An arginine on a helix, next to a leucine-bearing surface and a β-strand open to pairing, marked the binding site on the target, an SDR family NAD(P)-dependent oxidoreductase from Nonomuraea. All structures and outcomes below were computed, and none was confirmed by experiment.

Target sequence: MTEAKTVALVTGANKGLGRETVRRLAGKGWQVFLAARDRGRGIEAADTLAGEGIEAEFVELDVTSDESVAAAVKAVAERVDRLDVLVNNAGVGGPLLDPADMDADTLPARCTR

Starting binder, a 68-residue minibinder: SPLIHNFIVFKMKDGKIITFLFRGTVEDGEVEVRLVASTESDEEEEEAMRELLREVLEEAKNGYDFLN

Modelled complex:
Amino acid sequence: MTEAKTVALVTGANKGLGRETVRRLAGKGWQVFLAARDRGRGIEAADTLAGEGIEAEFVELDVTSDESVAAAVKAVAERVDRLDVLVNNAGVGGPLLDPADMDADTLPARCTR
Amino acid sequence: SPLIHNFIVFKMKDGKIITFLFRGTVEDGEVEVRLVASTESDEEEEEAMRELLREVLEEAKNGYDFLN
């Protein structure tokens, strides 16, 4: 049987590192969701990639909103039956975050997130 | 100034989620990606993701998206 594609979602993906991540993952033949908080910019980014021959599906996602996260999960689940990789591209240039602070917020204690 | 960027990667495997926190840095044109923490050891998945993210940073550093 045909092997299933790897399915990925990338946050903050309408520009910069997030968009480059989408481009490279899709270039490997993965099915990629381009997630962004701003619908207009996200759709524009997906259209730009499509013009380059890169297929990516836009999903509106604000990672700081539980409601937005729930809606995005539902939207993705309607299109695929699994998500293999989630890349949370949450960094900013020159972050002030300490790795210890990240442990408290970004890596739940051994699977609580 | 060096660029510091964190990637939180969730990977589904065997019905559970392995979470990786990678820290990427770009300093004087040099790219490094280090694993800061993970919820489970899996050297093959870790290495695959580190190399992928390293390639992303290399292209972004040199590509039009990073410069634009």

The binder's first strand paired with the target strand, while its helix lay against target Leu17, Thr21, Arg24, Leu25 and Lys28. Each variant was compared with its parent, the best design up to that point. Edits always name binder residues.

## Variant 1: His5Phe, Tyr64His

His5, on the first strand, touched target Leu17 and hydrogen-bonded to Asn89, whereas loop residue Tyr64 had no stable contact. The variant scored below the parent and could not be placed reliably. Phenylalanine cannot make histidine's hydrogen bond, a possible cause, though the edits were not separated.

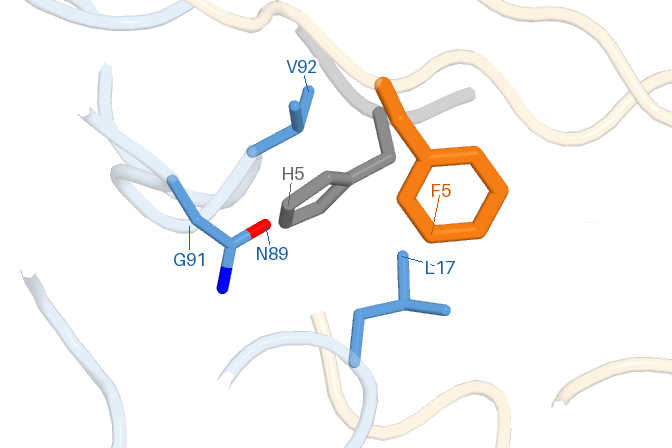
His5Phe near target Leu17 and Asn89, with the old side chain gray, the new one orange and target residues blue. Each close-up shows one of several predicted models, with close polar atoms joined by dashes; only those that persist from model to model count as bonds in the text.

## Variant 2: Asn6Phe, Glu55Ile

Strand residue Asn6 grazed target Asn88, and Glu55 on the helix formed a salt bridge with Arg24. The pair was predicted to weaken binding, and no dependable pose emerged. Removing a charge partner of Arg24 may have contributed.

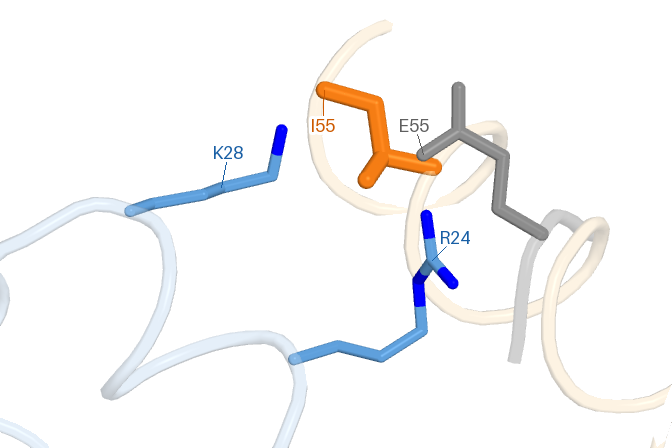
Glu55Ile, overlaid on the parent's pose, with target Arg24 and Lys28.

## Variant 3: Phe10Ile, Tyr64Val

Phe10 joined target Leu86 through backbone hydrogen bonding and side-chain contact, while Tyr64 was uninvolved. The score was essentially unchanged, and the parent stayed. Ile10 kept both interactions, suggesting that they needed no ring. In a shifted pose, binder Met12 reached target Leu83, and binder Asp65 left the like-charged target Glu20.

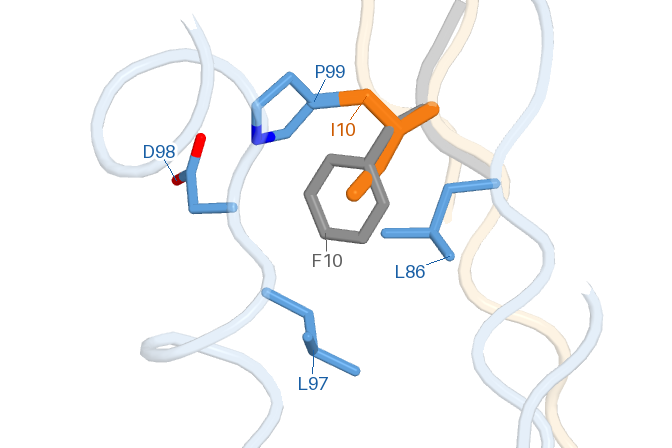
Phe10Ile with target Leu86, Leu97, Asp98 and Pro99.

## Variant 4: Ala37Val

Ala37, on the third strand, had no lasting contact with the target. The variant was inferior by the score, and its placement was uncertain. Contacts did not explain this, although the branched side chain might have crowded the binder's own fold.

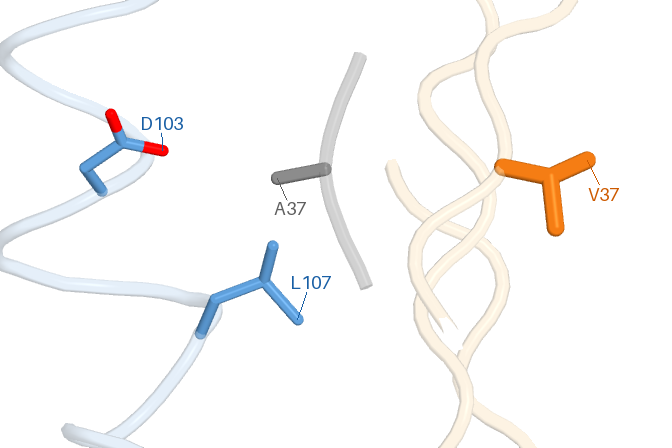
Ala37Val, overlaid on the parent's pose, with target Asp103 and Leu107.

## Variant 5: Ile8Thr, Val56Ile

Ile8 paired through its backbone with target Asn88, and helix residue Val56 rested against Thr21 and Arg24. Predicted binding stayed about level, and neither edit was kept. Both replacements, β-branched like the originals, preserved those contacts as the binder repositioned.

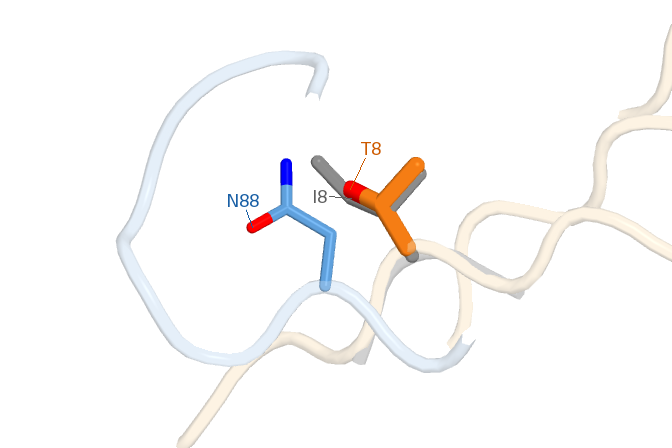
Ile8Thr beside target Asn88.

## Variant 6: Thr39Trp

Thr39 lay in a loop outside the interface. The variant scored on a par with the parent, which was retained. Although the pose moved, tryptophan also found no target partner, which probably explained why its bulk mattered little.

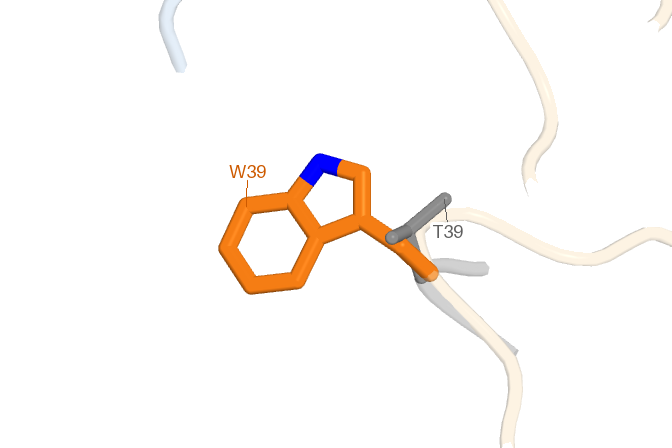
Thr39Trp, with no target residue near enough to draw.

## Variant 7: Leu3Phe, Phe10Tyr

Leu3, early in the first strand, had no consistent partner, while Phe10 lay against target Leu86. This variant was predicted to bind more tightly and became the parent. Phe3 reached target Leu17, and Tyr10 added Pro99 while retaining Leu86. Either ring could have helped by covering more nonpolar surface. Binder Asp65 also left target Glu20, but that had happened without benefit in variants 3, 5 and 6.

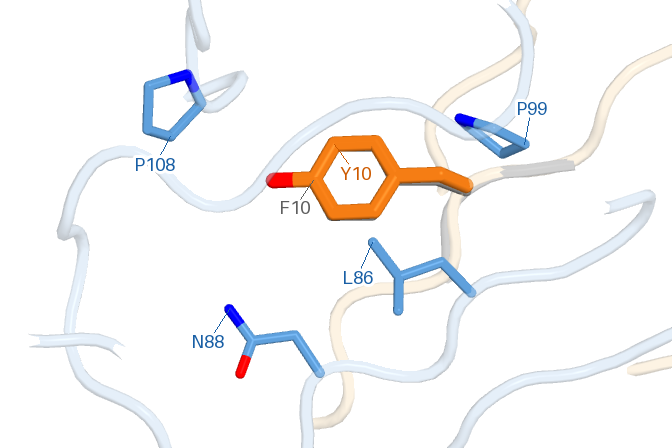
Phe10Tyr with target Leu86, Asn88, Pro99 and Pro108.

## Variant 8: His5Phe, Leu67Ala

His5 still touched target Leu17 and hydrogen-bonded to Asn89, and loop residue Leu67 made no regular contact. Binding was predicted to be weaker, with no trustworthy pose. As in variant 1, suspicion fell on the loss of histidine, although a second edit again accompanied it.

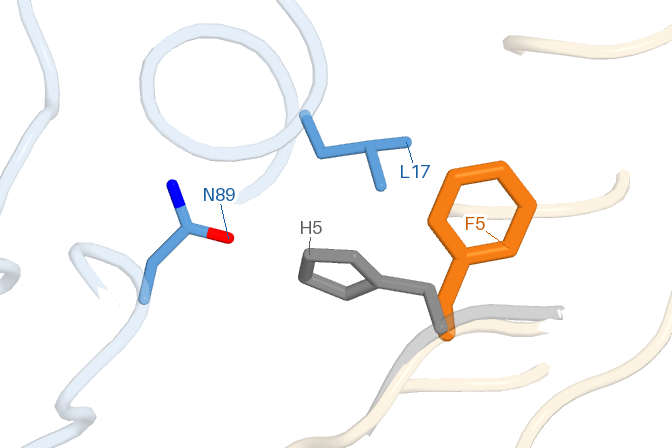
His5Phe, overlaid on the parent's pose, with target Leu17 and Asn89.

## Variant 9: His5Asn, Glu55Tyr

These edits replaced the histidine bonded to target Asn89 and the glutamate paired with Arg24. The result scored below the parent. Asn5 kept Leu17 but lost the hydrogen bond. Tyr55 lay against Arg24 and hydrogen-bonded to it, but offered no charge. In the altered pose, binder Glu59 also lost its salt bridge to Arg24, while binder Thr19 met target Cys111. The polar losses plausibly outweighed the gains.

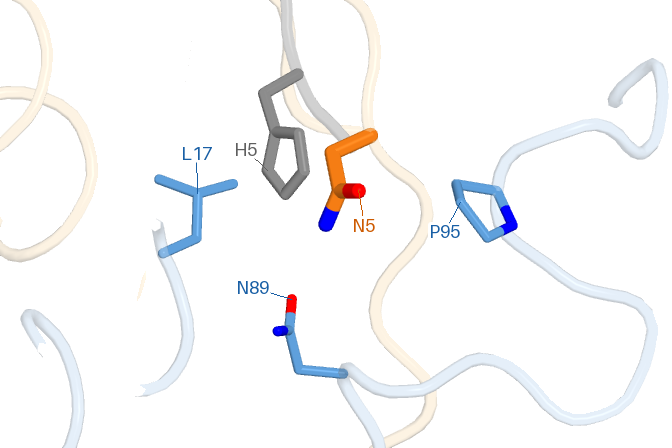
His5Asn with target Leu17, Asn89 and Pro95.

## Variant 10: Tyr10Phe, Val56Ile

Tyr10 contacted target Leu86 and Pro99, and Val56 now touched Glu20 as well as Thr21 and Arg24. The variant proved inferior by the score. The binder shifted, Phe10 exchanged Pro99 for Leu97, and Ile56 lost Glu20. Because Val56Ile had been tolerated in variant 5, the missing tyrosine hydroxyl was the likelier, though unproven, cause.

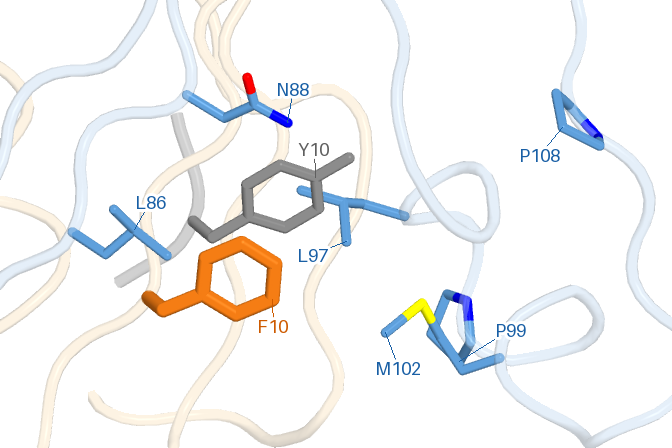
Tyr10Phe with target Leu86, Leu97 and Pro99.

## Variant 11: Val56Glu

Val56 nestled among target Glu20, Thr21 and Arg24. This single edit was predicted to weaken binding greatly, and the complex could not be modelled with confidence. Despite the nearby arginine, a carboxylate here was probably partly buried and repelled by Glu20.

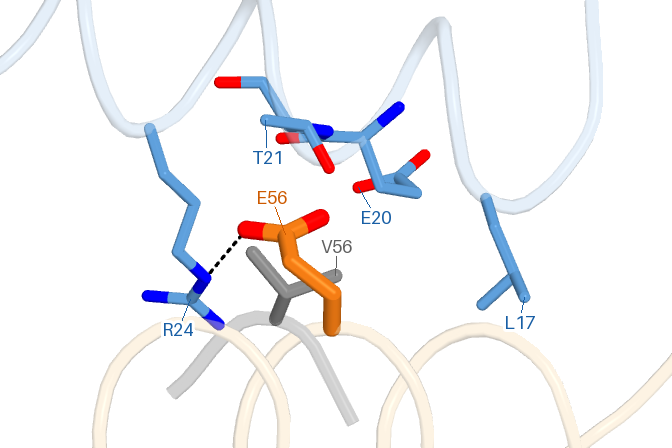
Val56Glu among target Leu17, Glu20, Thr21 and Arg24.

## Variant 12: Ile17Val

Ile17, on the binder's second strand, touched the target loop at Asp98, Pro99 and Ala100. The score hardly moved, and the parent remained. The shorter valine lost these contacts in a shifted pose, implying that they contributed little.

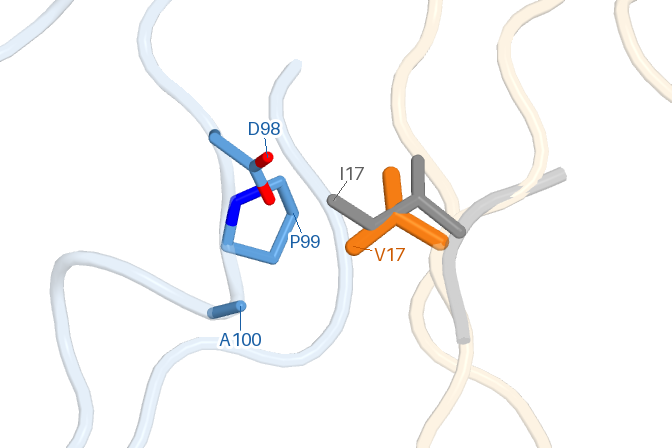
Ile17Val near target Asp98, Pro99 and Ala100.

## Variant 13: Val56Thr, Ala60Trp

Val56 faced target Glu20, Thr21 and Arg24, while Ala60, one helical turn along, only brushed Leu17. The variant was predicted to bind more weakly. As the binder moved, Trp60 covered Gly16 and Leu17, but Thr56 lost Arg24. Either polarity at position 56 or displacement by the large indole could have been responsible.

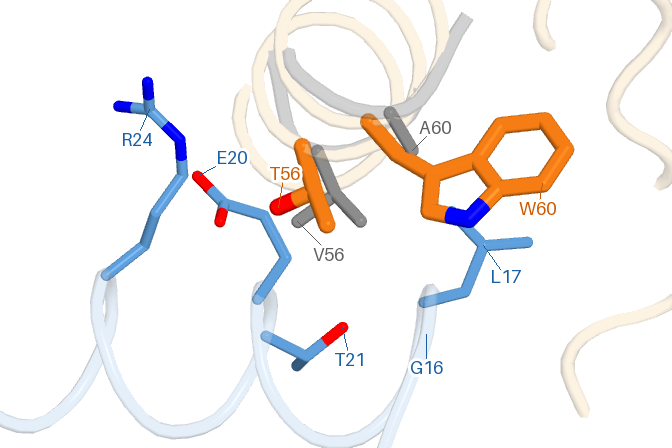
Val56Thr and Ala60Trp with target Gly16, Leu17, Glu20, Thr21 and Arg24.

## Variant 14: Lys11Phe

Lys11, on the pairing strand, leaned against target Val85. The variant scored far above the parent and replaced it. Phe11 touched the same valine, and binder Glu55 gained packing against target Arg24. These small contact changes did not account for the size of the effect, but a nonpolar ring probably suited Val85 better than a flexible, charged chain.

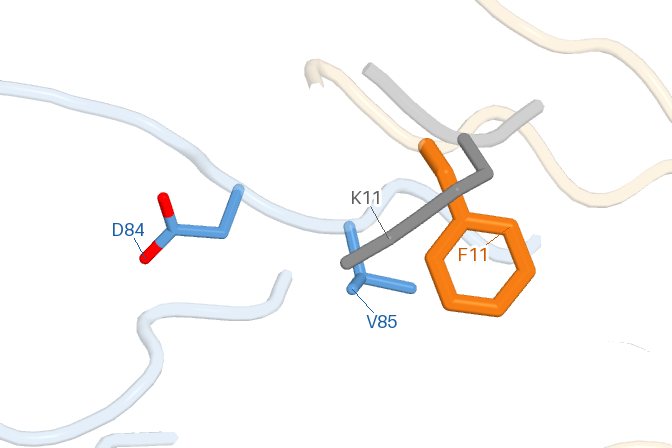
Lys11Phe beside target Asp84 and Val85.

## Variant 15: Asn6Asp, Ile8Thr

Asn6 lightly touched target Asn88, while Ile8 paired with its backbone and also contacted Leu96. Together the edits were predicted to strengthen binding, and both were kept. Asp6 remained peripheral, Thr8 retained the pairing but lost Leu96, and binder Phe7 gained contact with target Asn89. The strand may have settled more favorably, but neither edit was isolated.

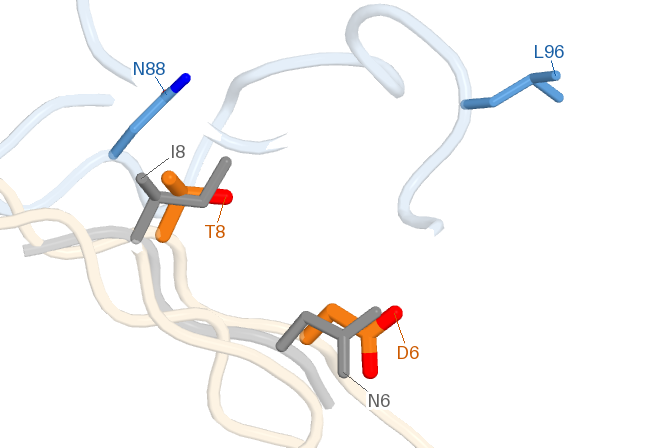
Ile8Thr and Asn6Asp with target Asn88 and Leu96.

## Variant 16: Phe7Trp, Phe66Leu

Phe7 lay against target Leu17 and Asn89, and loop residue Phe66 just reached Leu17. The variant was superior by the score and was adopted. Trp7 gave up Leu17 but both touched and hydrogen-bonded to Asn89, while Leu66 settled against Gly16. Tryptophan's ring NH provides a donor that phenylalanine lacks, although either edit could have produced the gain.

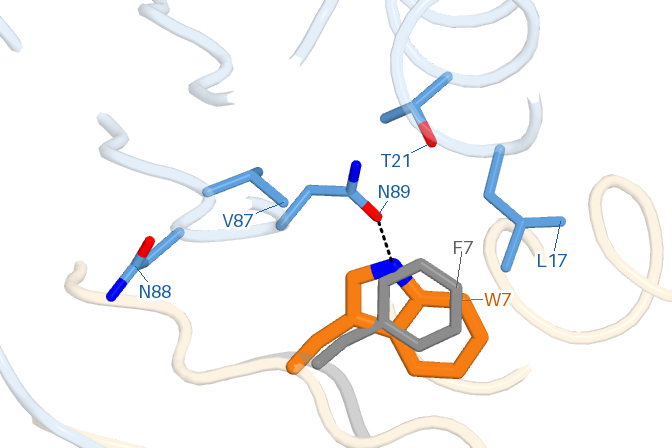
Phe7Trp with target Leu17, Thr21, Val87, Asn88 and Asn89.

## The resulting design

Variant 16 was the best design overall. It carried Leu3Phe, Asn6Asp, Phe7Trp, Ile8Thr, Phe10Tyr, Lys11Phe and Phe66Leu, and it scored far above the starting binder, with a confidently predicted interface.

Final sequence: SPFIHDWTVYFMKDGKIITFLFRGTVEDGEVEVRLVASTESDEEEEEAMRELLREVLEEAKNGYDLLN

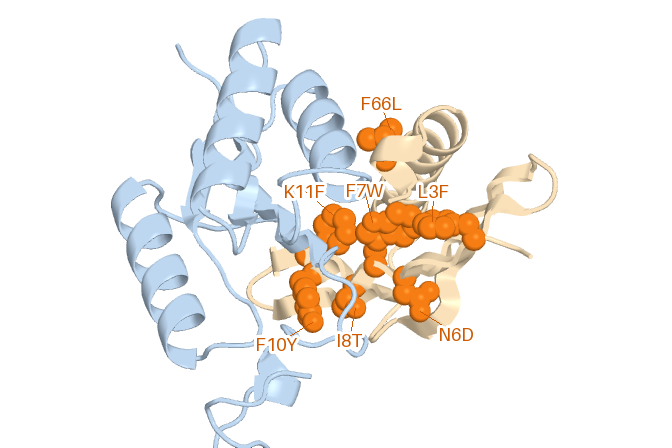
The final complex, with the target pale blue, the binder pale orange and side chains that differ from the start as orange spheres.

## What the target wanted

The predictions favored a binder strand whose backbone paired at positions 8, 10 and 12 with target Asn88, Leu86 and Asp84. Along it, phenylalanine at position 11 against target Val85 was the one gain traceable to a single edit. The favored design also had Tyr10 reaching the target loop from Leu97 to Pro99, Phe3 covering target Leu17, and His5 and Trp7 hydrogen-bonding to target Asn89.

On the binder helix, the predictions favored a small nonpolar residue at position 56 against target Thr21, and glutamate at position 55 paired with target Arg24. Leu52 and Leu57, never varied, covered target Leu25 and Leu17, respectively.

The predictions argued most clearly against glutamate at position 56, and also against valine at position 37. Variants that replaced His5 or Glu55, or put threonine at position 56, all scored lower, though always with a second edit present. Shortening binder Ile17 or enlarging Thr39 made little predicted difference.